# Tuning a minibinder against a DUF1569 protein

The surface covered by the binder, on a DUF1569 domain-containing protein from Planctomycetota, comprised a hydrophobic helical face, a loop with exposed backbone groups, and a neighbouring helix rich in histidine and phenylalanine. Binding was never measured: all structures and outcomes here were computed.

Target sequence: MDRRDLLFRNLDDAVADCKMLSESGYVRNGNWSLGQICLHMRLTIDANMDGYPLWMSVGLPLRPVLRKFLLPRLLRGDSPTGLKTAGIFVPPADANDLTEIEAFAKCVDRFHSHSGRLYPHPGFGRLPKDEFEQFHAAHTSHHLSFLAPRTEDDSSN

Starting binder sequence: NLEDALRDLRRAYRRARREFRRRLRDGMSFPDALLEFAIALYNAMEAIASGEDVDEVDDDSWI

The predicted pose of the binder on its target:
């Protein structure tokens, strides 16, 4: 149950945390490596710019409930357990940390430069770009909270 | 196929409804119970639409 208390308000801070963890090394308290987390974030942020598969619209009737009750919790760092990751967003176990950190950083740059329409989120629908950035930053905080920077005591792993 | 998908959705709805009623009975607030119900249905609908296992849940993941 040892998770970092994280809530990034922007994606630049999320990328900076990934670089810090890579430099210090880290301990995994969850199921995903740093590379897997970065890949997962890239896949979900890219979909926000490029589009979601049509079948993900099946949750449309639930969007008002999720937007009203779930989204505010996620934005304040109060993520419930039991949220399922769609299979197309599940990162393979062999994702390389350094490669995926670079790709995530490039993805964030693309998101910041993106001038087109962002696609409606499958669970929350349409959000302004600044609210989507806050959401993606909170989403990254959730996953990175399972990684702890390595200390001298962690050498016993 | 559609028949299997409808059966799976009906099963998931009944399970989610039972848990919703139980949570209210155990003192959970209506907004919190409604959210848990919506999450359960969302997970089930997504799994059925994608062909994944309806009961599979990963505690440290979300979209």

The 63-residue binder laid its second helix across the hydrophobic face and ran its acidic tail past the loop toward the histidines. Each mutant was built on, and compared with, the best design so far, called the current lead.

## Mutant 1: L35Y, W62M

The L35Y, W62M mutant was predicted to bind far worse. Binder Leu35 had rested on target Phe69 and Leu70, while binder Trp62 had filled a pocket lined by target Leu74, Leu83, Phe135, His139 and His142. Methionine lacks tryptophan's broad ring and hydrogen-bond donor, a plausible cost, but the mutant could not be placed reliably.

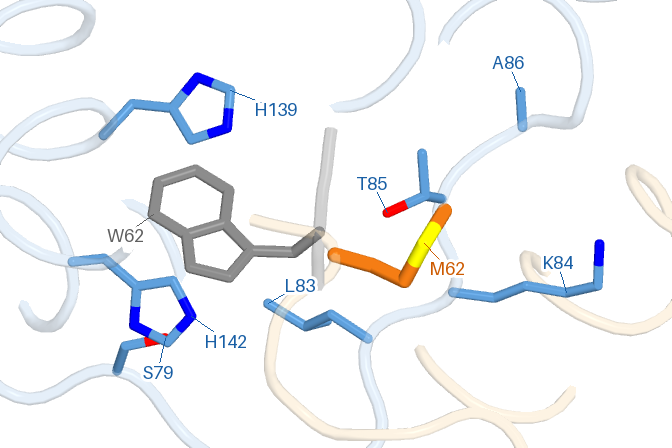
W62M, laid onto the earlier pose near target Leu83, His139 and His142, with the old side chain gray, the new one orange and target residues blue. Here and below, any dashes link polar atoms that lie close in one sampled model; the text follows the consensus of the predictions, so the two can differ.

## Mutant 2: I39M, Y42V, S61T

Judged against the current lead, I39M, Y42V and S61T lowered predicted binding. Binder Met39 and Thr61 added contacts with target Pro80 and Thr85, respectively. However, binder Tyr42 had spanned target Gly59, Leu62, Leu66, Pro122 and Gly123, whereas valine reached only target Leu83. Losing the ring probably outweighed the gains.

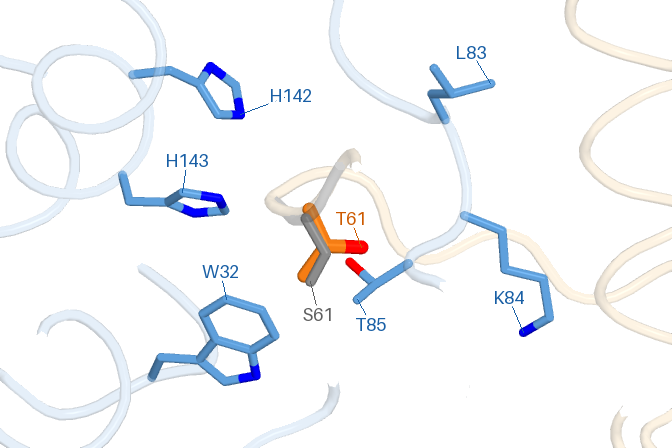
S61T beside target Trp32 and Thr85.

## Mutant 3: L41F, S50P, D59E

The model suggested that L41F, S50P and D59E left affinity far lower than before. No dependable pose emerged. Binder Leu41 and Asp59 had only grazed the target, while binder Ser50 had met target Trp55. Proline, lacking a backbone NH, may have disturbed the helix there.

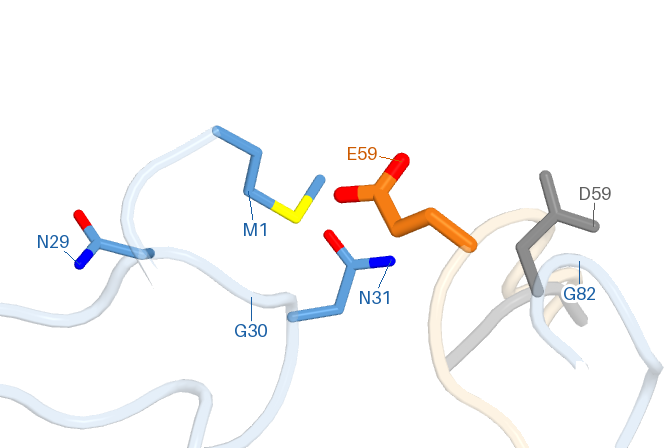
D59E near target Gly30, Asn31 and Gly82.

## Mutant 4: S50F, I63Q

Against the current lead, S50F with I63Q was expected to lose heavily on binding. A bulky ring replaced the serine beside target Trp55, and a polar amide replaced the isoleucine against target His121. The mutant's placement was too uncertain for contacts to explain the loss.

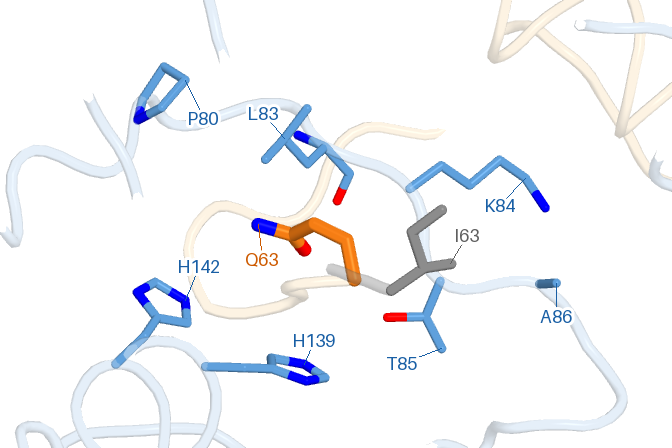
I63Q, laid onto the earlier pose near target Leu83, Thr85 and His139.

## Mutant 5: L35D, E52S, I63D

With L35D, E52S and I63D, the binder was modelled as far looser than the current lead. Serine could not keep binder Glu52's salt bridge to target Lys84, and carboxylates replaced hydrophobic side chains at binder positions 35 and 63. Burying charge is costly, though without a trustworthy pose this explanation remained tentative.

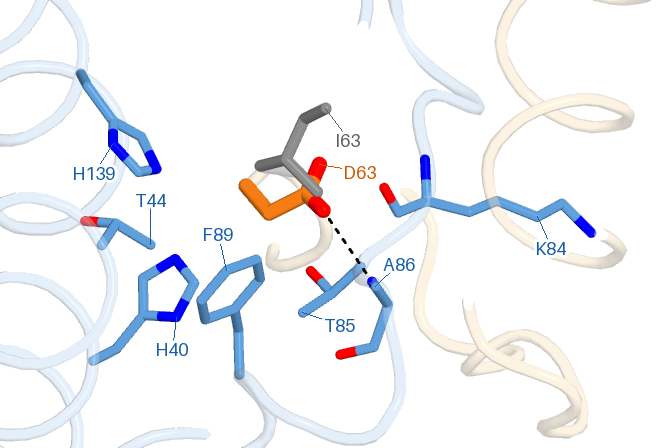
I63D near target His40, Thr85 and His139.

## Mutant 6: E46L, D60E, W62Y

The E46L, D60E, W62Y mutant was predicted to bind better and became the current lead. Binder Leu46 kept contact with target Trp55 and added Met56, nonpolar partners suited to leucine. The longer binder Glu60 reached target Gly30 and hydrogen-bonded to the backbone of Asn31. Binder Tyr62 kept an aromatic ring in the pocket, although some hydrogen bonds disappeared. No edit could be credited alone.

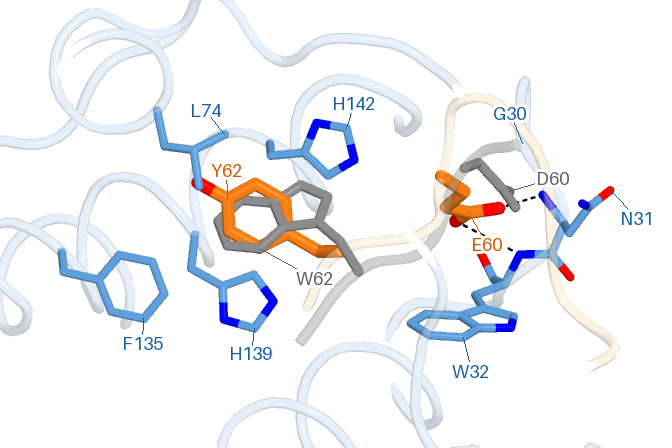
W62Y and D60E among target Gly30, Asn31, Phe135 and His142.

## Mutant 7: D59E, S61Q, I63F

Compared with the current lead, D59E, S61Q and I63F improved predicted binding, and all were carried forward. Binder Glu59 settled against target Phe146, and the hydrogen bond from binder position 61 moved from the backbone of target Leu83 to that of Thr85. Binder Phe63 retained isoleucine's contacts with target Leu70, Leu83 and Phe124 and added Leu66, His121 and Gly123. Larger side chains apparently fitted the tail more closely to the surface.

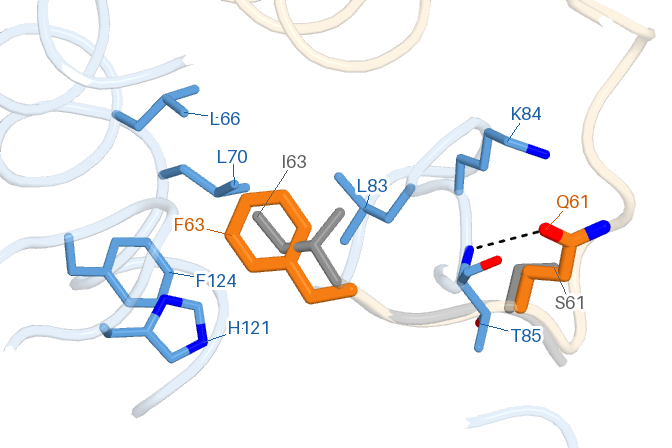
I63F and S61Q with target Leu66, Leu70, Thr85 and Phe124.

## Mutant 8: L34F, S50G

The model put affinity higher after L34F and S50G, and this mutant became the current lead. Binder Phe34 touched target Val65 just as leucine had, and binder Gly50 largely released target Trp55, so local contacts did not explain the gain. Elsewhere, binder Ile39 traded target Leu83 for Leu70, and binder Tyr42 and Asn43 picked up that Leu83, suggesting that the helix had resettled. In this lead, binder Phe63 occupied the pocket once held by residue 62.

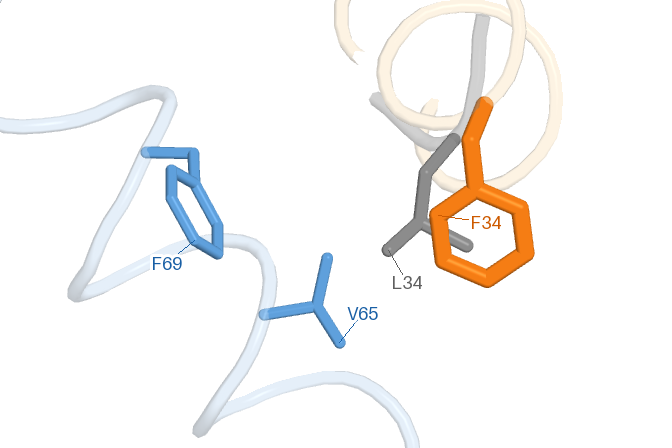
L34F beside target Val65 and Phe69.

## Mutant 9: V57A, E60D

Against the current lead, V57A with E60D lost by a wide margin in predicted binding. Binder Ala57 scarcely reached target Lys84, where valine had rested. Binder Glu60 had lain against target Gly30, Asn31, Trp32 and Phe146, hydrogen-bonding to the backbone of Asn31 and Trp32. Aspartate, a methylene shorter, kept only its main-chain bond to target His142. Either shortening could have loosened the tail.

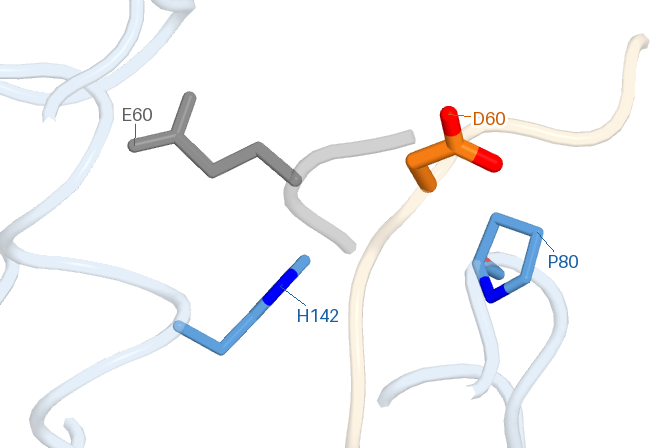
E60D near target Pro80 and His142, with the old binder laid onto the new pose.

## Mutant 10: L35V, E36F, F63V

L35V, E36F and F63V gave a binder computed to be much looser. Binder Phe36 gained packing with target Thr81, but binder Val35 no longer reached target Arg73. Binder Val63 still met target Phe135 but gave up packing with Leu74, Ala138, His139 and His142, probably leaving the pocket underfilled.

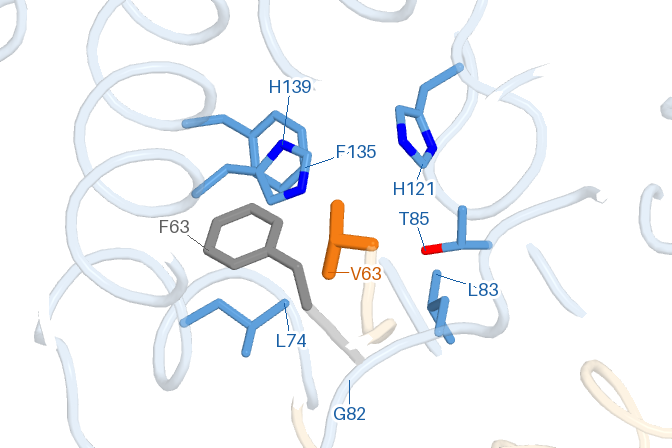
F63V near target Leu74, Phe135 and His139, with the old binder laid onto the new pose.

## Mutant 11: D4E, E19R, E60D

The D4E, E19R, E60D mutant was predicted to bind far worse. Binder positions 4 and 19, in the first helix, made no lasting target contact before or after. Suspicion therefore fell on binder Asp60, which still bonded to target Asn31 but lost Gly30 and Trp32, although indirect effects of the other edits remained possible.

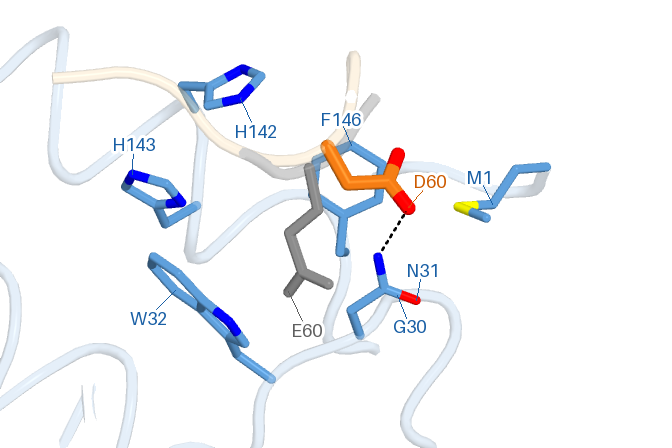
E60D with target Gly30, Asn31, Trp32 and Phe146.

## Mutant 12: L41M, E60D

Judged against the current lead, L41M and E60D sharply reduced modelled binding. Binder Met41 only brushed target Leu62, against which leucine had packed. Binder Asp60 kept most of glutamate's partners this time, but again missed target Trp32. That recurring loss suggested that glutamate's reach mattered, though E60D was never tested alone.

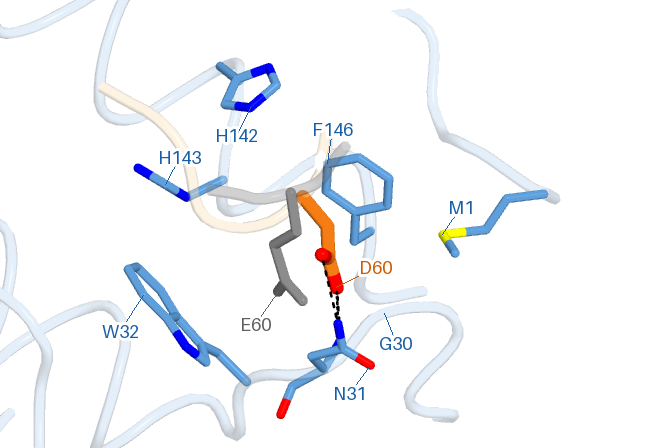
E60D beside target Asn31, Trp32 and His143.

## Mutant 13: L46M, G50W, E52S

The model suggested that L46M, G50W and E52S left affinity much lower. Binder Met46 kept leucine's partners, and binder Trp50 lay against target Trp55, Gly87 and Ile88. Binder Ser52, however, lost glutamate's hydrogen bond to the backbone of target Gly87. That loss, or the bulk at the helix end, may have outweighed the added packing.

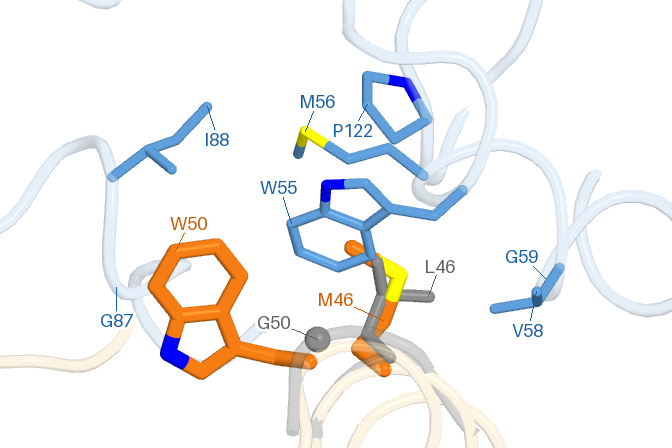
L46M and G50W with target Trp55, Met56, Gly87 and Ile88.

## Mutant 14: N43S, D53S, E59Q

Against the current lead, N43S, D53S and E59Q were expected to lose badly on binding. The amide of binder Asn43 had hydrogen-bonded to the backbone of target Gly82 and Lys84, which the shorter serine failed to do. Binder Ser53 let go of target Lys84, and neutral binder Gln59 forfeited glutamate's salt bridge to target Arg3. Each loss may have contributed.

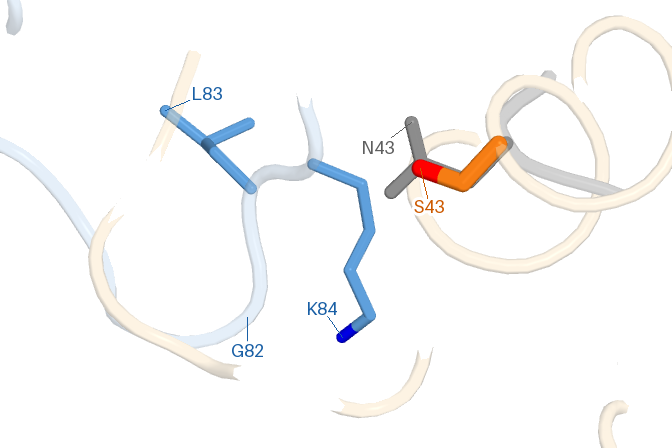
N43S beside target Gly82, Leu83 and Lys84.

## Mutant 15: G50S, F63Y

With G50S and F63Y, predicted binding was far looser. Binder Ser50 regained contact with target Trp55. Binder Tyr63 stayed against target Leu74, His139 and His142 but lost Phe135 and Ala138. Its hydroxyl may have suited that nonpolar part of the pocket poorly, although giving up glycine could also have mattered.

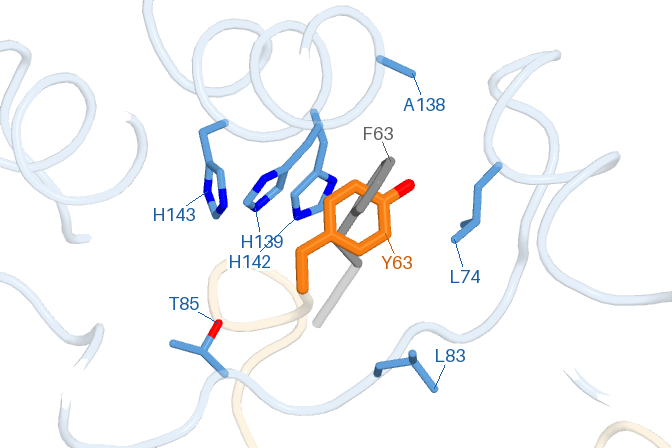
F63Y among target Leu74, Ala138, His139 and His142.

## Mutant 16: Y42Q, G50D, D55W

The Y42Q, G50D, D55W mutant was computed to bind far worse. Of tyrosine's broad footprint, which included a hydrogen bond to the backbone of target Gly123, binder Gln42 kept only target Leu66. The new tryptophan at binder position 55 lost the main-chain bond to target Lys84. A salt bridge from binder Asp50 to that lysine apparently could not compensate.

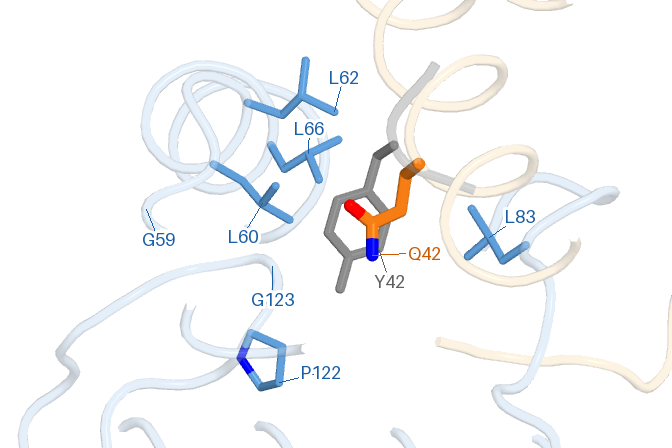
Y42Q with target Gly59, Leu66, Pro122 and Gly123.

## Mutant 17: E36D, E59R, E60M

Relative to the current lead, E36D, E59R and E60M greatly diminished predicted binding. None of the new residues held a steady target contact, though binder Glu36 had contributed little contact to begin with. Binder Arg59 reversed the charge that had paired with target Arg3, and binder Met60 lacked the carboxylate that had bonded to the backbone of target Asn31 and Trp32. The tail probably lost an anchor.

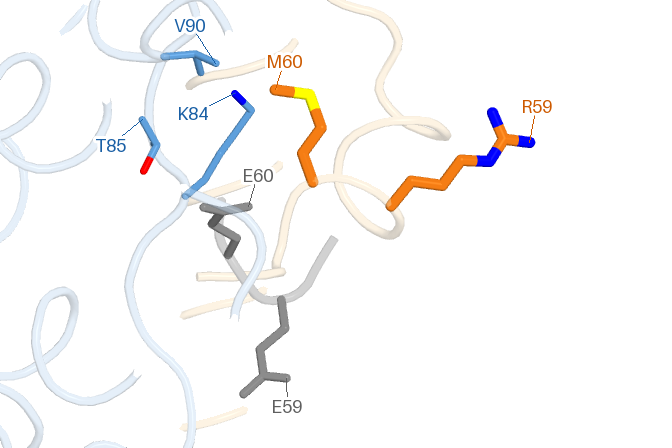
E60M and E59R near target Lys84, Thr85 and Val90, with the old binder laid onto the new pose.

## What the target wants from a binder

The best design was mutant 8, which carried L34F, E46L, S50G, D59E, D60E, S61Q, W62Y and I63F. It was predicted to bind far better than the starting design, with a confidently modelled interface.

Final binder sequence: NLEDALRDLRRAYRRARREFRRRLRDGMSFPDAFLEFAIALYNAMLAIAGGEDVDEVDEEQYF

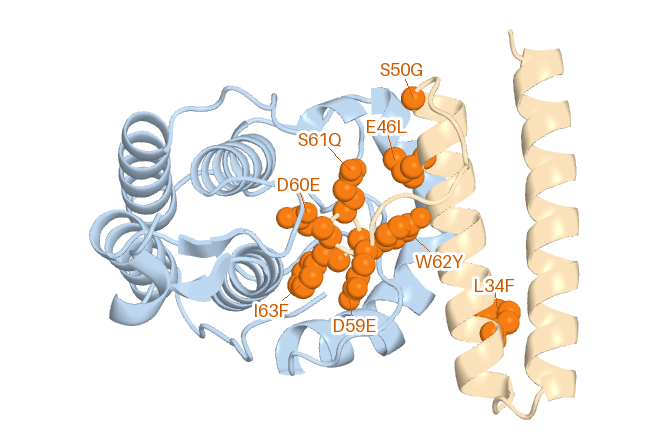
The final complex, with the target pale blue, the binder pale orange and side chains that differ from the start as orange spheres.

Because edits always came in groups, preferences at single positions remained inferences. Along the binder's helix, the predictions favored hydrophobic side chains: Phe34 on target Val65, Leu35 on target Phe69 and Leu70, and Leu46 on target Trp55 and Met56. They also favored keeping the broad ring of binder Tyr42 and the backbone-binding amide of Asn43, with glycine at position 50.

In the binder's tail, they favored glutamate at 59 for target Arg3, glutamate at 60 for the backbone of target Asn31 and Trp32, glutamine at 61 beside target Thr85, and aromatic rings at 62 and 63, with the last a phenylalanine filling the pocket at target Phe135. They weighed against designs that shortened binder residues 43 or 60, removed the negative charge at 52, 59 or 60, dropped the ring at 42, or put a small or polar side chain at 63.